# Varying a minibinder against NusA

The target was the probable transcription termination protein NusA from the TACK group, possibly a single domain of it.

Target sequence: MITRRKVTIAPEQLRYIKLFQDMLGVSPRDVVEDKEENRLIFVVEKGDLGRAVGRGGRKLKAMKRFLKGDLDYDIEVVEFDDSPEGFIANLLSPARVQKVKIVHQDDGITAIAYVLDEDKSLAIGRNGRRIKRTRLLAKRWYDIDNVKIATWVPHDSR

Starting minibinder: MLSEEERKELEEELSELRKLRKNYEKQIEKYPPDSPEVRFLIDKIFALLRKMFKIFVKLEENQ

Structure prediction before any mutation:
């Protein structure tokens, strides 16, 4: 049984959350700084993604241009989900995840995300950016130790 | 819609706010990272970022 972790928000994270709220009009649940990939990953509540990006994505695009120019950060926004499977699927977006299987192994908990074959590179992302984001937040929120990408084989697809 | 004069004024304001923010960033180097002075300066920087963003959006929307 996978239980959601209590995640503590540090003072610096709170400042970014307030900045995001002032700029985009929604209050994210979390923000993670990924220094290796030079990005801030905001986690918004389920249902808030459309409001955060705005019509045609204009608000988020403006925030990205502003923060990239002045602070040199890439901005990513993902939706939270109260299930680990749903959250992992959201983290791998826009790759089309068909199923997530949680398995307990000797060295920890592994999530296996089954994606369409043509989406495997997309699920990994350039330089592994998407799978790294997924592993980071799956560990942070659900204590999942590893995330693997597998090819979805439709039952009787022939 | 922004006139040429209104656009220039907003660009000048944004430039001045950027200078002020950078000054606060420089002042941070004078204090220990966990000091009350650094906390105060960081709060000022984030207030400037919020104000600068509002100006930036006006410039992006009203060309």
């Amino acid at each position: 049984m996978i239980t959601r972790r209590k995640v503590t928000i540090a003072p610096e994270q709170l400042r970014y959350i307030k900045l995001f709220q002032d700029m985009l009009g929604v209050s994210p649940r979390d923000v993670v700084e990924d220094k290796e990939e030079n990005r801030l990953i905001f986690v918004v509540e389920k249902g808030d993604l459309g409001r955060a990006v705005g019509r045609g994505g204009r608000k988020l695009k403006a925030m990205k241009r502003f923060l990239k120019g002045d602070l040199d950060y890439d901005i990513e926004v993902v939706e939270f989900d109260d299930s680990p499977e749903g959250f992992i699927a959201n983290l791998l977006s826009p790759a089309r995840v068909q199923k997530v299987k949680i398995v307990h192994q000797d060295d920890g908990i592994t999530a296996i995300a089954y994606v369409l074959d043509e989406d495997k590179s997309l699920a990994i992302g350039r330089n592994g950016r998407r799978i790294k984001r997924t592993r980071l937040l799956a560990k942070r929120w659900y204590d999942i130790d590893n995330v693997k990408i597998a090819t979805w084989v439709p039952h009787d697809s022939r | 819609m922004l006139s040429e004069e209104e656009r220039k004024e907003l660009e000048e304001e944004l430039s001045e706010l950027r200078k002020l923010r950078k000054n606060y960033e420089k002042q941070i180097e004078k204090y220990p990272p966990d000091s009350p002075e650094v906390r105060f300066l960081i709060d000022k920087i984030f207030a400037l970022l919020r104000k600068m963003f509002k100006i930036f959006v006006k410039l992006e929307e009203n060309q």

All structures and effects on binding described here were computed from structure predictions, not measured.

## R to Y at position 18, R to L at position 21

This pair of mutations was predicted to destabilize the complex severely. Both arginines, on the binder's first helix, had formed salt bridges with target D70, which uncharged side chains cannot do. The variant could not be placed reliably on the target, and the starting sequence remained the working design.

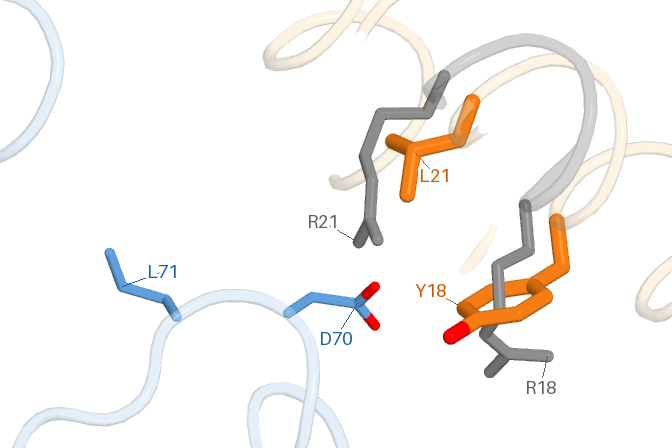
R to Y at 18 and R to L at 21 near target D70 and L71, with old side chains gray, new ones orange and target residues blue. Throughout, dashed lines are the polar contacts of just the one model drawn; the text counts only contacts that most of the models share.

## R to Y at position 39, F to T at position 53

A large destabilization was predicted, and the variant was dropped. On the binder's second helix, R39 had only grazed target R15, whereas F53 had nestled among target M23, A62, M63 and F66. Small, polar threonine would fill that hydrophobic patch poorly, making it the likelier cause, though no dependable pose emerged.

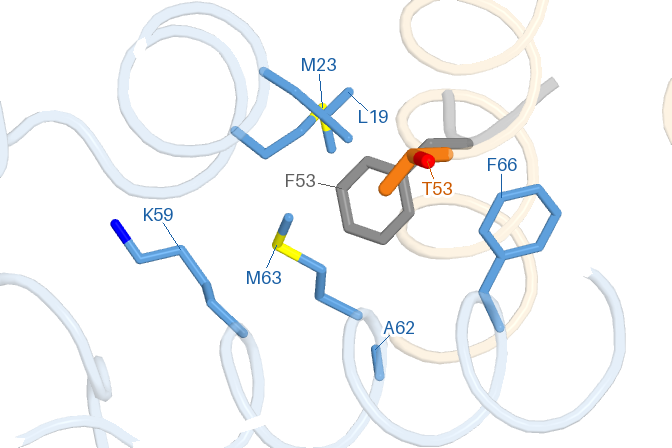
F to T at 53, with target L19, M23, K59, A62, M63 and F66.

## R to F at position 18, F to R at position 53

Together, these mutations were predicted to destabilize the complex greatly and were discarded. The exchange removed a salt bridge to target D70 and put a charge where a ring had met hydrophobic side chains. Either could explain why the binder's placement became uncertain.

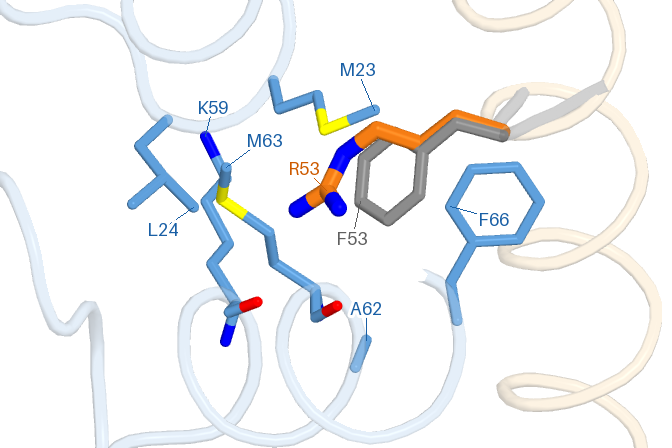
F to R at 53, laid onto the earlier design's pose, with target M23, L24, K59, A62, M63 and F66.

## D to R at position 43, F to L at position 53

The complex was predicted to be far less stable, so the working design stood. Binder D43 had paired with target R15, which an arginine would probably repel. Leucine kept position 53 hydrophobic but offered less surface than the ring. No trustworthy pose was found, and the two effects could not be separated.

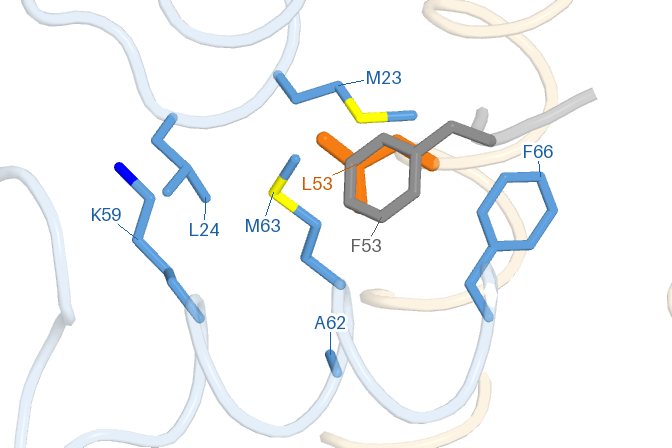
F to L at 53, with target M23, L24, K59, A62, M63 and F66.

## F to L at position 46

This mutation was predicted to destabilize the complex and was not kept. On the second helix, F46 had rested against target R15, Y16 and L19, but leucine met target K18 instead. The binder's D43 lost its salt bridge and its F56 left target A62. New packing of binder R18 on target D70 and binder I42 on target P11 apparently did not compensate.

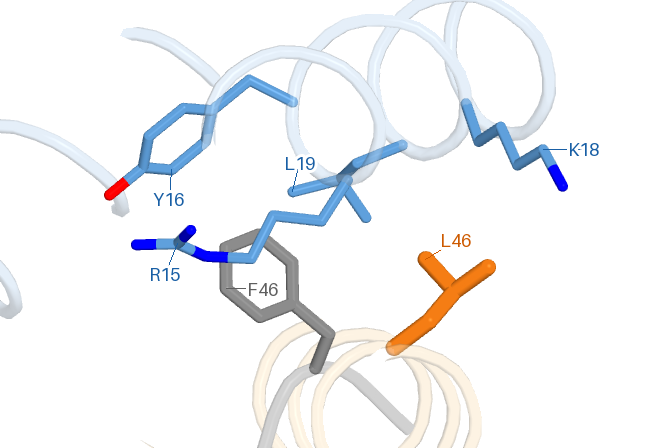
F to L at 46, with target R15, Y16, K18 and L19.

## I to F at position 42, M to W at position 52

Here the prediction was a sharply destabilized complex, and the pair was set aside. On the second helix, I42 had touched target R15 and M52 had touched target F66. The bulkier aromatic replacements may have crowded the interface, but the pose was too uncertain to tell.

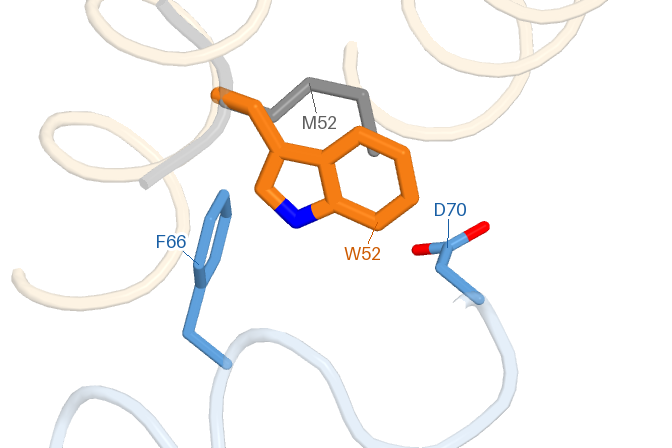
M to W at 52, with target F66 and D70.

## P to K at position 33, I to L at position 42

These mutations were predicted to stabilize the complex, and both entered the working design. Loop position 33 had no lasting target contact before or after. Leucine lay against target R15 as isoleucine had, while binder R39 gained a backbone hydrogen bond with that residue. A changed loop or leucine's different branching may have settled this end of the helix, but neither was tested alone.

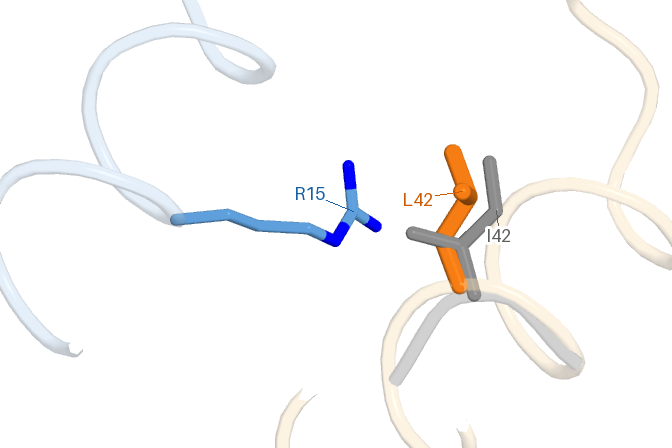
I to L at 42, with target R15.

## R to L at position 50

Further stabilization was predicted, and this mutation was carried forward. R50, on the second helix, had formed a salt bridge with target D22 in the starting design, but by now it merely packed against that residue. Leucine did the same. A compact nonpolar side chain may suit this spot near target L19 and M23, although the contacts alone did not explain the gain.

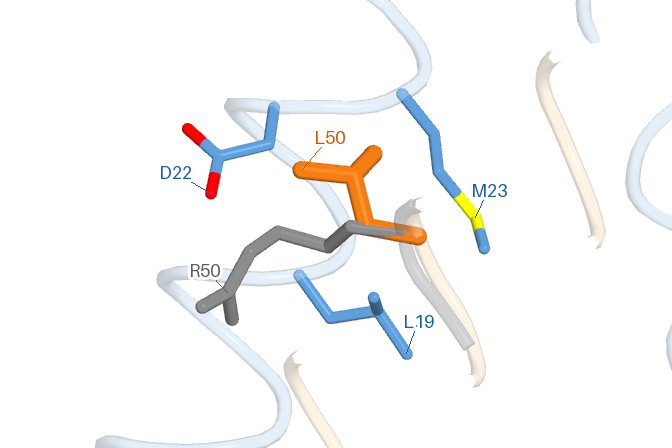
R to L at 50, with target L19, D22 and M23.

## R to N at position 39

Predicted stability was essentially unchanged, and the working design kept its arginine. Asparagine preserved the backbone hydrogen bond with target R15, suggesting that this contact needed neither a long side chain nor a positive charge.

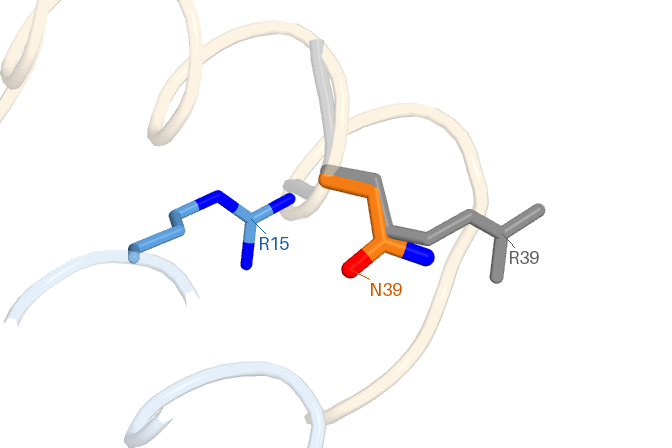
R to N at 39, with target R15.

## R to N at position 39, F to H at position 46

The pair was predicted to leave the complex about as stable and was not adopted. Binder N39 now only brushed target R15. Histidine gave up the phenylalanine's packing on target R15 and Y16, but retained L19, reached K18 and hydrogen-bonded to D22. Its polar ring seemed to trade one set of contacts for a comparable one.

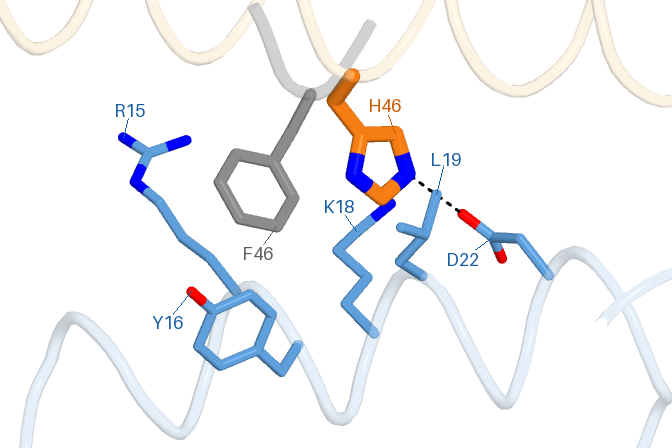
F to H at 46, with target R15, Y16, K18, L19 and D22.

## K to A at position 19, Y to F at position 24

No real shift in stability was predicted, and neither mutation was retained. Both positions lay on the binder's first helix, and neither engaged the target consistently in its old or new form.

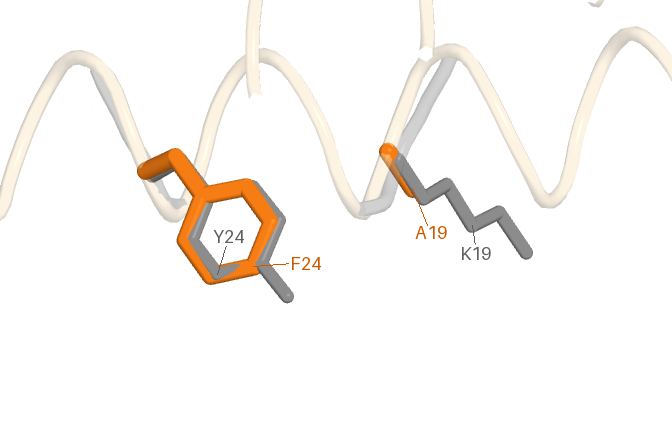
K to A at 19 and Y to F at 24, with no target residue near enough to draw.

## F to M at position 46, A to S at position 47

This variant was predicted to be roughly neutral for the complex, so the working design stayed. Methionine lost target Y16 but still covered target R15 and L19, perhaps because its flexible chain could follow much of the ring's path. Binder position 47 made no persistent target contact either way.

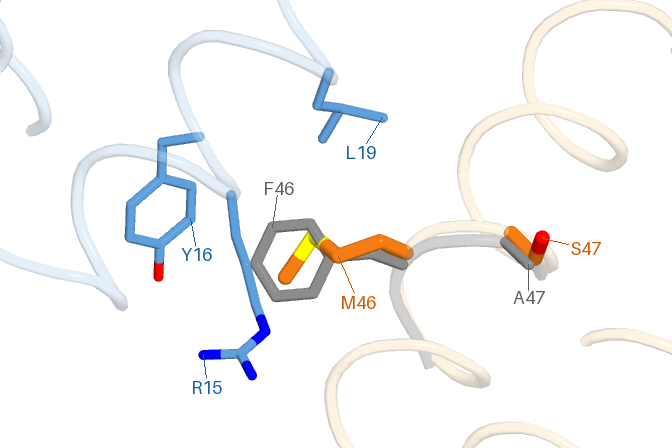
F to M at 46 and A to S at 47, with target R15, Y16 and L19.

## F to G at position 46

Removing this side chain was predicted to destabilize the complex, and phenylalanine stayed. Glycine scarcely reached target R15 and L19. The binder also lost the R39 hydrogen bond and D43 salt bridge to target R15, along with F56's contact with target A62. Leucine had cost those last two as well, so a side chain that packs against target L19 may help seat the whole helix.

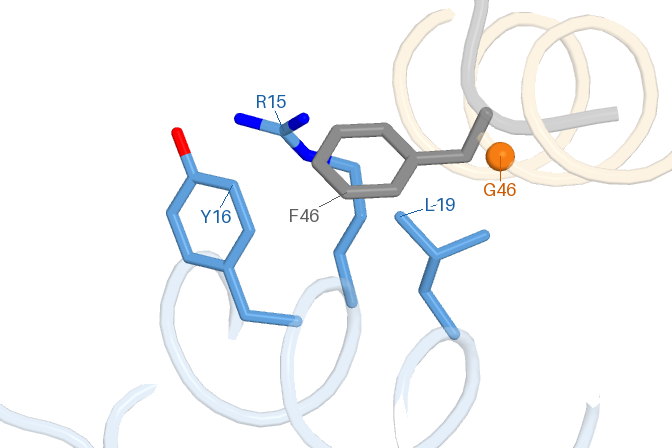
F to G at 46, with target R15, Y16 and L19.

## S to A at position 15

The mutation made no appreciable difference to predicted stability and was left out. Alanine generally favors helices, but neither it nor serine held a contact with the target from this first-helix position.

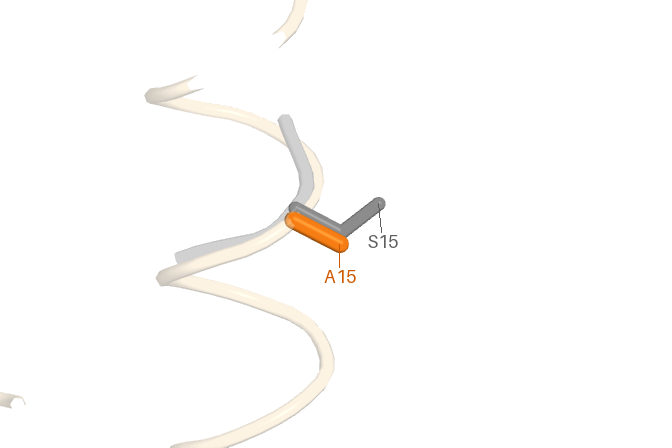
S to A at 15, with no target residue near enough to draw.

## L to E at position 49, F to M at position 53

These mutations were predicted to destabilize the complex heavily and were rejected. Binder L49 had packed against target L19, F66 and L71, and glutamate kept only L71. Methionine retained target M63 and F66 but exchanged M23 and A62 for L19 and L67.

The binder shifted, bringing its L50 and K54 onto target L19 and its V57 onto target M23, while its R39, L42 and D43 all lost their interactions with target R15. A charge on the hydrophobic face, the missing ring, or both may have caused the move.

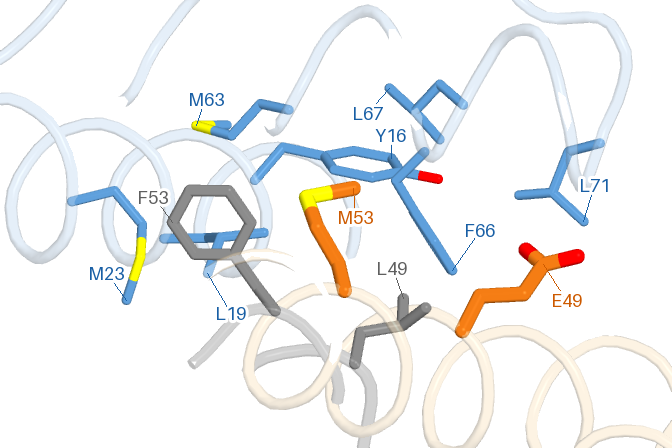
L to E at 49 and F to M at 53, with target Y16, L19, M23, M63, F66, L67 and L71.

## R to E at position 18, R to V at position 39

A much less stable complex was predicted, leaving the working design unchanged. Glutamate lost the pairing with target D70, as expected for like charges, and valine only skimmed target R15. Binder F46, L49 and F56 also lost target Y16, L71 and A62, respectively. Since position 39 had tolerated asparagine, the charge reversal was the stronger suspect, though unproven.

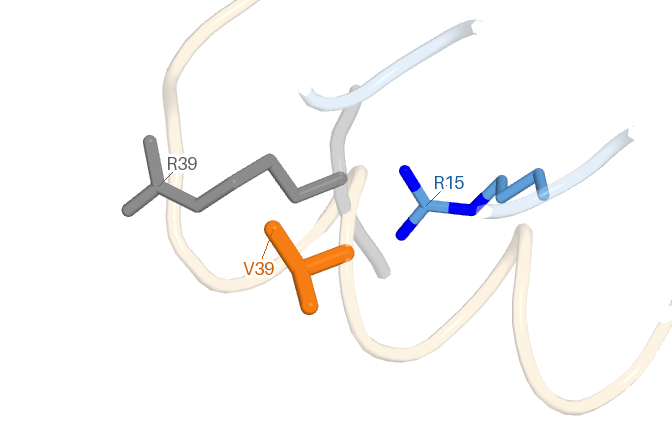
R to V at 39, with target R15.

## L to E at position 42, M to K at position 52

The pair was predicted to destabilize the complex strongly and was not taken up. Glutamate formed a salt bridge with target R15, and lysine formed one with target D70 while still touching target F66. However, binder R18 lost its own bridge to D70, and binder L49 left target L71. The new charges may have displaced useful contacts while costing energy to strip of water.

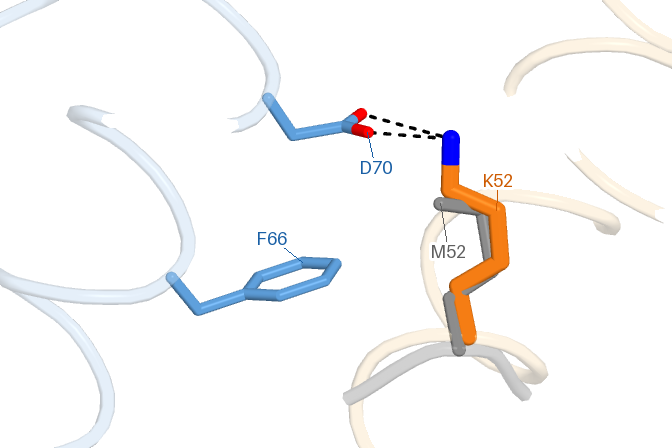
M to K at 52, with target F66 and D70.

## The resulting design

The best design carried P to K at position 33, I to L at position 42 and R to L at position 50. Its interface was modelled with confidence, and the complex was predicted to be far more stable than at the start.

Final sequence: MLSEEERKELEEELSELRKLRKNYEKQIEKYPKDSPEVRFLLDKIFALLLKMFKIFVKLEENQ

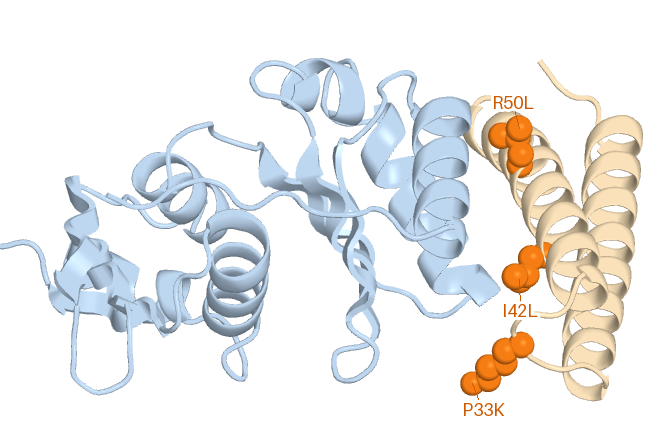
The whole final complex, with the target pale blue, the binder pale orange and side chains that differ from the start as orange spheres.

## What this target wants from a binder

The predictions favor a hydrophobic face on the binder's second helix, with L49, M52, F53 and F56 gathered around target F66 and F53 also reaching target M23, A62 and M63. Position 46 appears to need a side chain that packs against target L19, as phenylalanine, methionine and histidine did. Leucine is favored at 50 and, together with K33, at 42.

Around this face, the favored design keeps complementary charges: binder R18 and R21 for target D70, binder D43 for target R15, and binder E60 for target R65, though E60 was never varied.

The predictions argue against leucine or glycine at 46, replacing F53, removing or reversing the charges at 18, 21 and 43, and adding charge at 42, 49 or 52 or aromatic bulk at 42 and 52. Apart from position 46, these warnings rest on paired mutations, so each is tentative on its own.